Q: The target is an ATP-cone domain-containing protein, with this sequence: MEKHIVKRKGHTEPYDEKKVYASVYAACRNAHALEQESEQIADKVTKHVSEWIVTKDQVTSREIFERVVQTLTPLHKDAAFMYETHRDIA

The starting binder is a nanobody, with this sequence: ELQLVESGGGLVQAGGSLTVSCAASGFTFSRYLMGWSRQAPGKERELVAYIVTERLPFYEDTVKGRFTISRDNAKNTLYLQMNSLKPEDTAMYYCARLSMFFVYPEYWGQGTQVTVSG

This is the structural model for those sequences.
Amino acid sequence: MEKHIVKRKGHTEPYDEKKVYASVYAACRNAHALEQESEQIADKVTKHVSEWIVTKDQVTSREIFERVVQTLTPLHKDAAFMYETHRDIA
Amino acid sequence: ELQLVESGGGLVQAGGSLTVSCAASGFTFSRYLMGWSRQAPGKERELVAYIVTERLPFYEDTVKGRFTISRDNAKNTLYLQMNSLKPEDTAMYYCARLSMFFVYPEYWGQGTQVTVSG
């Protein structure tokens, strides 16, 4: 069973939990978390987001972003900051 | 200024192997997710592999087990080793710098053509 996300401008794509994992892991590394901590946090956030998505009929990319930030912040606030801001700097 | 320069494309027989590479400049390479997208004739560009750190690659199912993405952060270089090539792998291959948010290409180079015959 495949969930789709609604992106800005109305385009859709399948939800891919690997992308959540990669993004969170990168945020942790950019915030200088060690490899093992980064793996543990990325796994936790990914599992939480994926379980949350199962309960939804549709999700937007903004909703996924907000859910990641909410989940990541108590786990590693500097990584959450990097996740929140890095995409728009470049 | 940001530059991504792909090289190493060419004509190869089905079942063969080819490595393409990408020289990156104008940004802190090690801080960004990097990937390879490809565009076959008449198809949309698709991200087929991406890499977070030198030890953390990801692949689309259609290339998993045949393609290996790697990066050398000291040389600002991204690689894609393609093995067991099939005619459907024929495409222009683009090096891409990816957004952290949703892992999608924000910038890409001119591409390098890979053609698989047979």

How does it sit on the target?

A: All structures and binding outcomes here are computed estimates that only experiments could confirm. Numbering runs sequentially along each chain.

The binder's CDR2 loop lies along a target helix, with Val52 on Ala22 and Ala26, Leu56 on Tyr25, and Phe58 on Lys18, Tyr21 and Ala22. Its Arg55 forms a salt bridge with target Glu35. In CDR3, Met100 through Val103 cover a patch that includes target Lys19, Ser23, Ser61, Phe65, Tyr83 and His86.

Q: Does F58V compromise recognition of the target?

A: Yes, predicted recognition is severely compromised. Binder Phe58 spans target Lys18, Tyr21 and Ala22, whereas the valine variant has no reliable placement. Valine is probably too short to cover that stretch of helix. The start remains the working design, the one each trial builds on and is compared with.

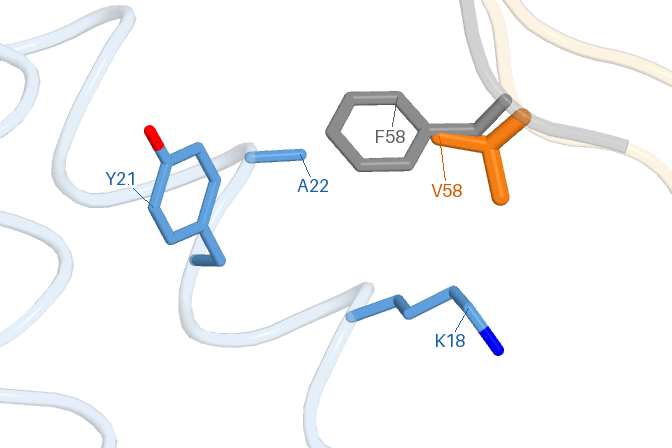
F58V, with the old side chain in gray, the new one in orange, and target Lys18, Tyr21 and Ala22 in blue. Each close-up shows one of several predicted models, with close polar atoms joined by dashes; the text goes by what most predictions agree on, which may be fewer bonds.

Q: Is it correct to say that M100R outperforms the working design?

A: No, it is predicted to underperform. Binder Met100 rests against target Ser23, Ala26, Ala27 and His86, with a backbone hydrogen bond to Ser23. Arginine loses that bond and only grazes Ser23 and His86, suggesting that a long, charged side chain suits this largely uncharged patch poorly.

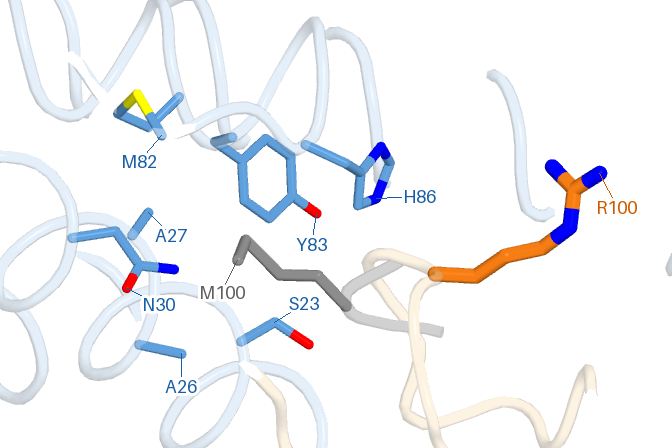
M100R beside target Ser23, Ala26, Ala27 and His86.

Q: Does M100L reduce binding?

A: No, predicted binding holds. Leucine keeps the backbone bond and the packing against target Ser23 and His86, though it loses both alanines. Another nonpolar side chain can apparently serve here without reaching them. With no gain, Met100 stays.

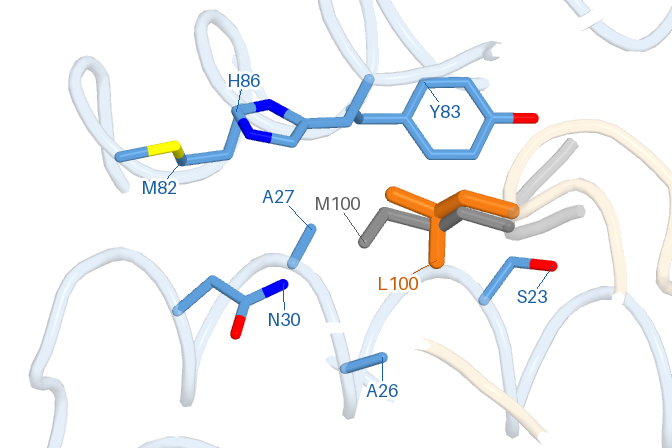
M100L among target Ser23, Ala26, Ala27 and His86.

Q: What is the expected outcome of L56F?

A: Binding is likely impaired. In CDR2, Leu56 touches target Tyr25, and phenylalanine reaches Tyr21 as well. The contacts do not explain the decline, but they show that touching more of the target need not help.

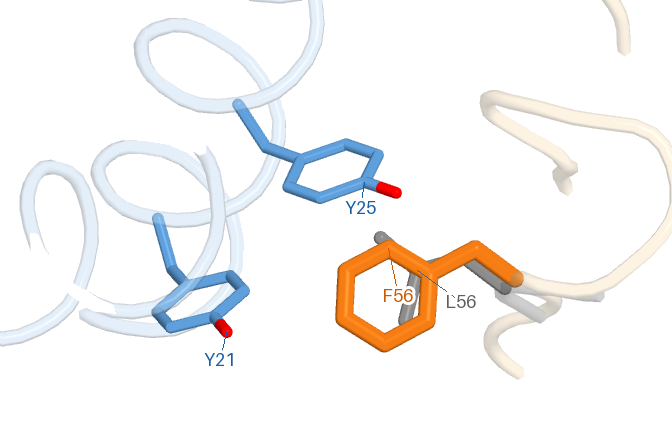
L56F next to target Tyr21 and Tyr25.

Q: Does Y32W+Y50I reduce the binder's affinity?

A: Yes, predicted affinity falls sharply. Tyr32 in CDR1 leans on target His86, while Tyr50 in CDR2 skims Lys18, Lys19 and Ala22. With one ring enlarged and the other removed, no dependable complex emerges, and either replacement could be responsible.

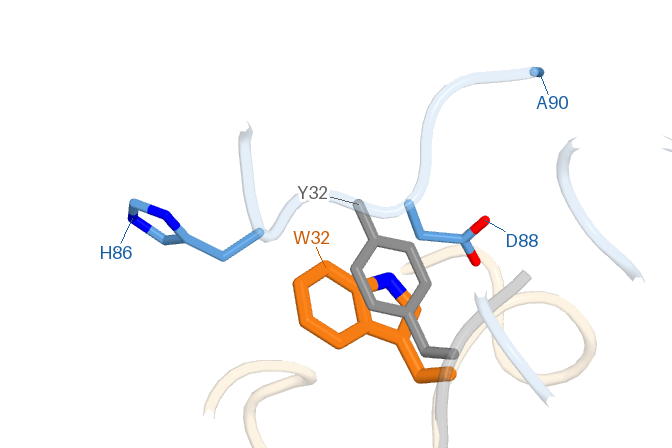
Y32W near target His86, Asp88 and Ala90.

Q: Does V103Q compromise recognition?

A: Yes, modelled recognition suffers badly. Val103 in CDR3 sits against target Lys19, and the glutamine variant cannot be placed with confidence. Lysine has a hydrocarbon stem beneath its charged tip, which may favor a nonpolar neighbor over an amide.

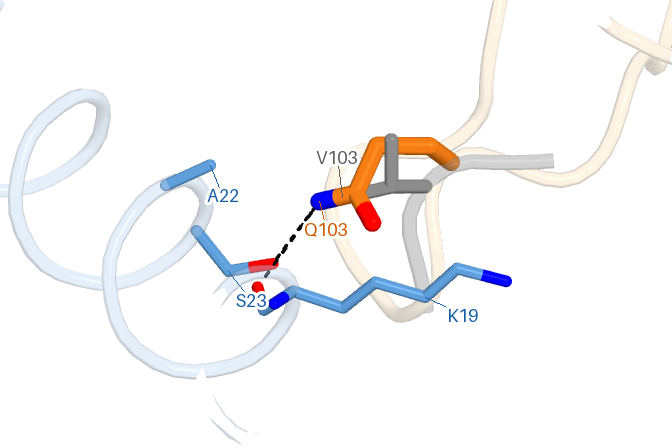
V103Q with target Lys19, Ala22 and Ser23.

Q: Would M100H+V103N outperform the working design?

A: No, it is predicted to fall far behind. Binder Met100 and Val103 supply nonpolar packing around target Ala26 and Lys19, respectively, and their more polar replacements leave the binding arrangement uncertain. This agrees with V103Q, although the trial cannot apportion the loss.

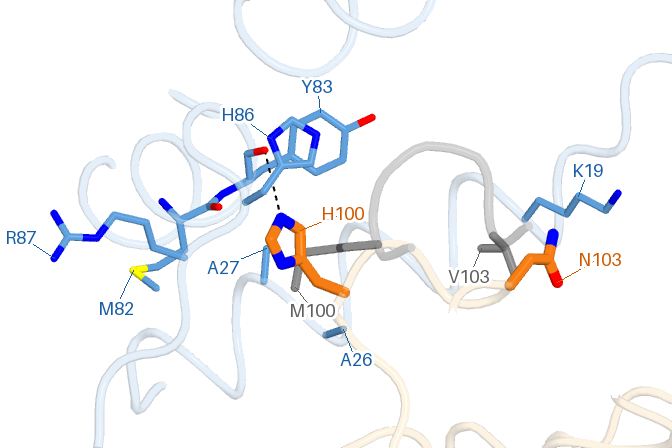
M100H+V103N amid target Lys19, Ala26, Ala27 and His86.

Q: Does T53D+F101T reduce binding?

A: No, it increases predicted binding, and the pair enters the working design. In CDR2, Thr53 hardly reaches target Tyr25 and Arg29, while aspartate forms a salt bridge with Arg29, despite lying near the likewise negative Glu35. In CDR3, Thr101 retains the ring's contacts with target Phe65 and Tyr83, adding His86 and a backbone hydrogen bond to Ser23.

Elsewhere, binder Arg55 gains packing against Glu35, while Met100 loses its packing against target Ser23 and Phe102 loses target Ile64. The new polar contacts plausibly outweigh these losses, but neither replacement can be credited alone.

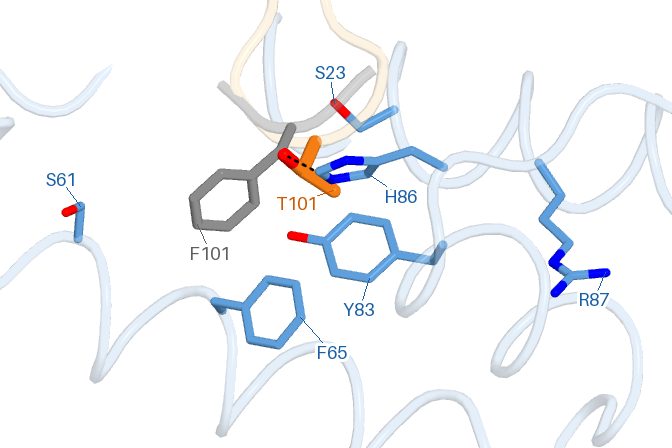
F101T beside target Ser23, Phe65, Tyr83 and His86.

Q: What should be expected from F58W?

A: Binding is expected to be weaker than in the new working design. Tryptophan keeps target Lys18 but gives up Tyr21 and Ala22, and binder Met100 loses target Ala27. New contacts between binder Arg31 and target Asn30 evidently do not compensate. Taken with valine, this suggests that position 58 suits something of phenylalanine's size.

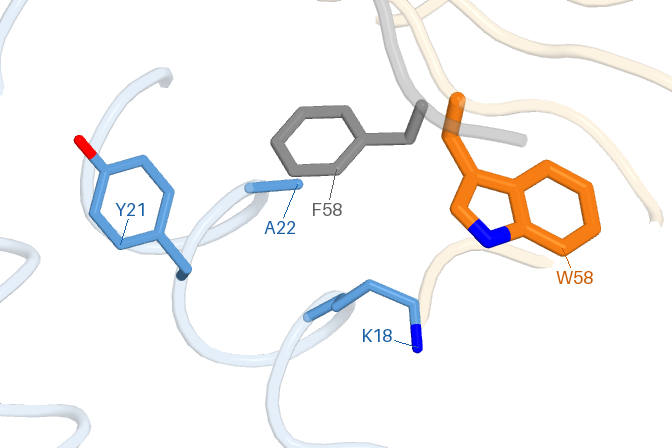
F58W against target Lys18, Tyr21 and Ala22.

Q: Does L33F+F58Y lower affinity?

A: Yes, computed affinity drops greatly. Leu33 in CDR1 touches target Ala26, on the same helix that binder Phe58 covers, and the variant finds no convincing position. Extra bulk at 33 or the added hydroxyl at 58 might disturb that fit.

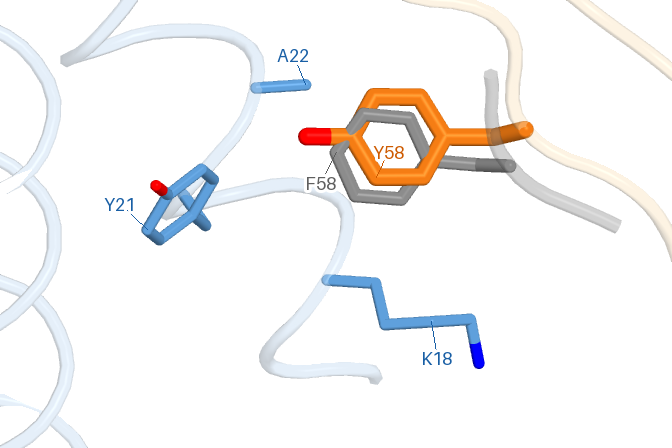
F58Y alongside target Lys18, Tyr21 and Ala22.

Q: Is recognition compromised by M100V+T101F?

A: Yes, heavily so in the prediction. Binder Val100 keeps target His86 and the backbone bond to Ser23 but loses Ala26 and Ala27. Restoring Phe101 removes that position's bond to Ser23 and trades His86 for Arg87. Binder Phe102 and Tyr104 gain target Ile64 and Lys7, respectively, without rescuing it. Since leucine at 100 loses the alanines harmlessly, valine's branching near the backbone or the loss of Thr101 is a likelier cause.

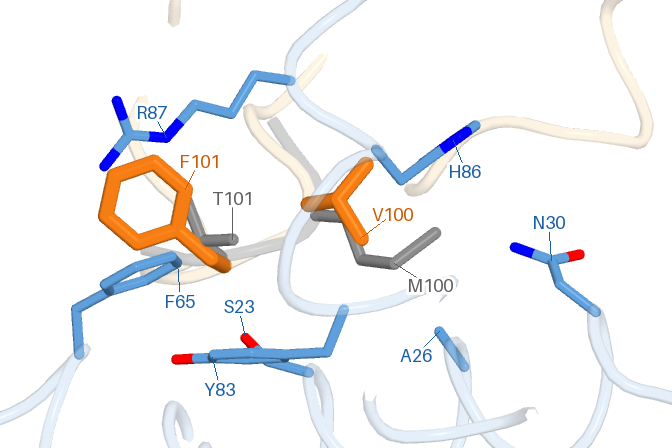
M100V+T101F among target Ser23, Ala26, Phe65, Tyr83, His86 and Arg87.

Q: Is it fair to say that R31L+Y50H outperforms the working design?

A: No, it is predicted to underperform by a wide margin. Binder Arg31 brushes target Asn30, and Tyr50 now rests on target Ala22. The variant's placement is too uncertain to explain the loss. Both trials that replace Tyr50 fare badly, which hints at its importance without isolating it.

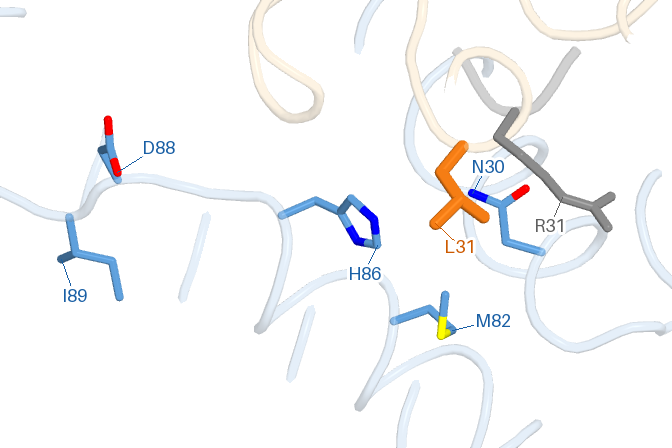
R31L near target Asn30, His86 and Asp88.

Q: Does F102V weaken binding?

A: Yes, modelled binding weakens. The CDR3 ring lies against target Ser61 and Phe65, whereas valine makes only glancing contact with Arg8, Lys19, Ser23 and Ser61. Binder Met100 also loses target Ala27. The smaller side chain probably leaves this site underfilled.

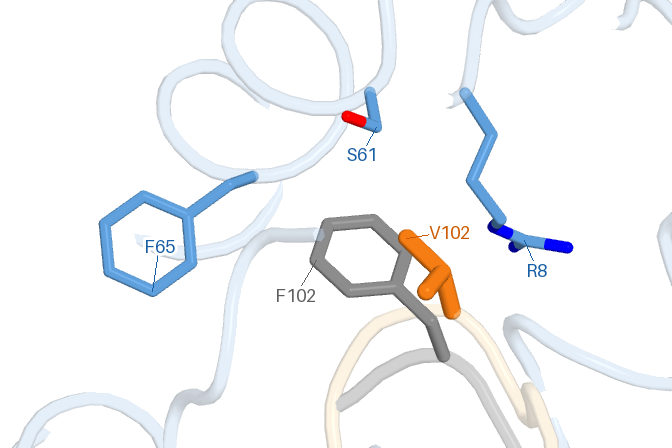
F102V with target Arg8, Ser61 and Phe65.

Q: How is L33I expected to compare?

A: Binding is likely improved, and Ile33 is carried forward. Leucine touches target Ala26, while isoleucine covers both Ala22 and Ala26. Binder Arg31 gains a backbone hydrogen bond to target Asn30, though Met100 loses target Ala27. The two side chains are isomers, so the benefit seems to come from shape, with isoleucine better matching the low surface that the alanines present.

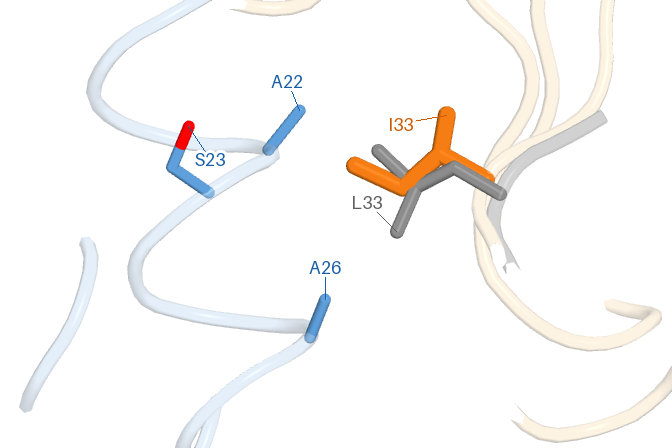
L33I facing target Ala22, Ser23 and Ala26.

Q: Does R55Y reduce affinity?

A: No, predicted affinity stays about level. In CDR2, tyrosine gives up the salt bridge to target Glu35 but still lies against that residue, and binder Tyr104 loses target Arg8. The charge pair appears dispensable, although the working design keeps Arg55.

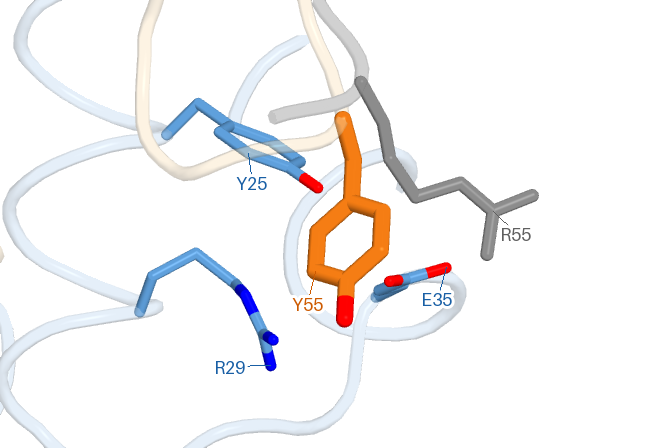
R55Y beside target Tyr25, Arg29 and Glu35.

Q: Does R31N+V103L compromise recognition?

A: No, predicted recognition is essentially unaffected, and the pair is not adopted. Binder Asn31 keeps the backbone bond to target Asn30. Leu103 still touches target Lys19 but loses the backbone bond to it. Other contacts shift both ways: binder Asp53 gains a hydrogen bond to target Tyr25, for example, while Ile33 loses target Ala22. The result fits a preference for nonpolar residues at 103.

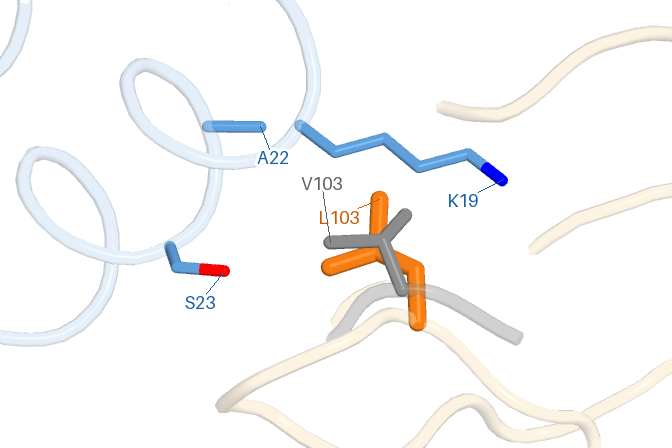
V103L next to target Lys19, Ala22 and Ser23.

Q: Is it correct that R55N outperforms the working design?

A: No, predicted performance is on par, so Arg55 stays. Asparagine exchanges the salt bridge and packing at target Glu35 for a hydrogen bond. That glutamate seems to accept several kinds of partner.

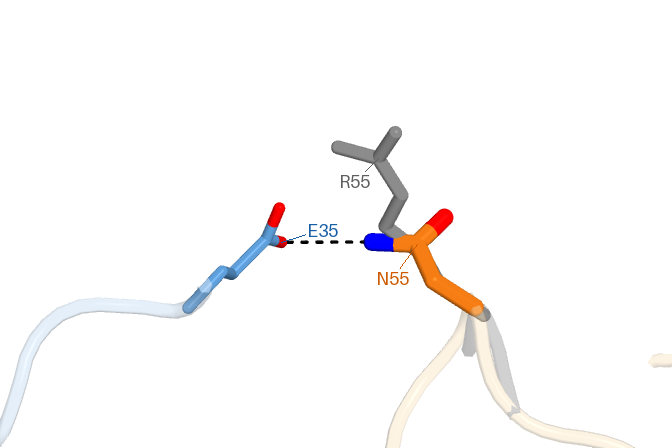
R55N with target Glu35.

Q: Does R31S reduce binding?

A: No, computed binding holds, and the working design is unchanged. Serine loses arginine's packing against target Asn30 but preserves the backbone hydrogen bond. As with asparagine, a bond made through the backbone may explain why a shorter side chain is tolerated.

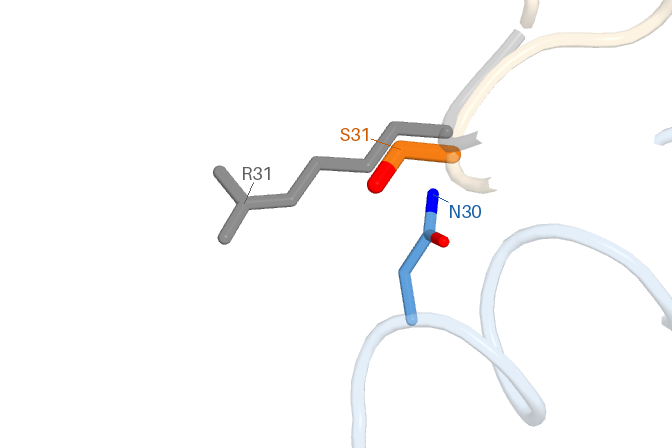
R31S beside target Asn30.

Q: What is the expected outcome of V52I?

A: Binding is likely impaired, so Val52 stays. Both side chains touch target Ala22, Tyr25 and Ala26, but binder Ile33 loses Ala22 in the variant. Positions 33 and 52 share this helix face, and the extra carbon may crowd their fit.

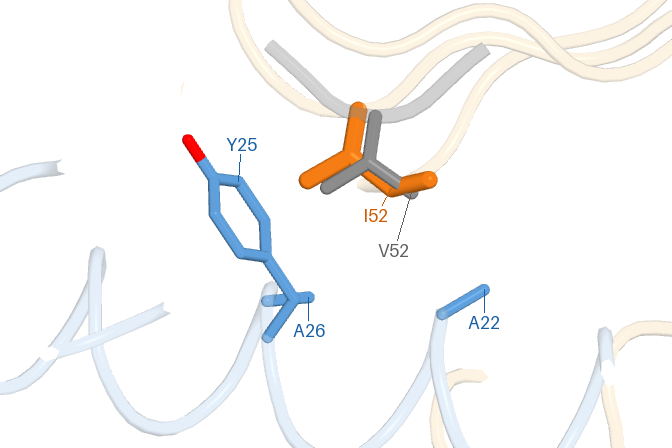
V52I against target Ala22, Tyr25 and Ala26.

Q: Which design is best overall?

A: The one carrying L33I+T53D+F101T, which is predicted to bind far better than the start and has a confidently modelled interface. Its sequence is: ELQLVESGGGLVQAGGSLTVSCAASGFTFSRYIMGWSRQAPGKERELVAYIVDERLPFYEDTVKGRFTISRDNAKNTLYLQMNSLKPEDTAMYYCARLSMTFVYPEYWGQGTQVTVSG

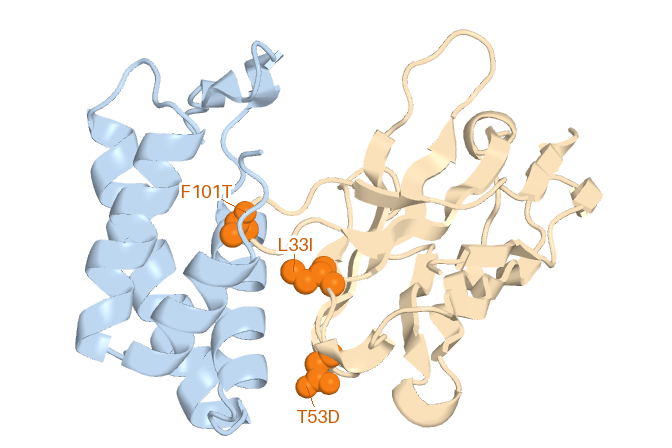
The whole final complex, with the target in pale blue, the binder in pale orange, and the L33I, T53D and F101T side chains as orange spheres.

Q: What does this target want from a binder?

A: The predictions favor closely sized nonpolar side chains along the target helix from Lys18 to Ala26, supplied by binder Ile33, Val52, Leu56 and Phe58. In CDR3, they favor methionine or leucine at 100 against target His86, the Phe102 ring against target Ser61 and Phe65, and valine or perhaps leucine at 103 against target Lys19. Binder Asp53, opposite target Arg29, and Thr101, on target Phe65 and Tyr83, are supported as a pair.

Binder positions 31 and 55 are more forgiving, accepting serine at the first and tyrosine or asparagine at the second. The predictions argue against extra bulk at 52, 56 or 58, valine in place of the ring at 58 or 102, arginine at 100, and an amide at 103. Keeping Tyr32 and Tyr50 is prudent, though that evidence comes only from paired replacements.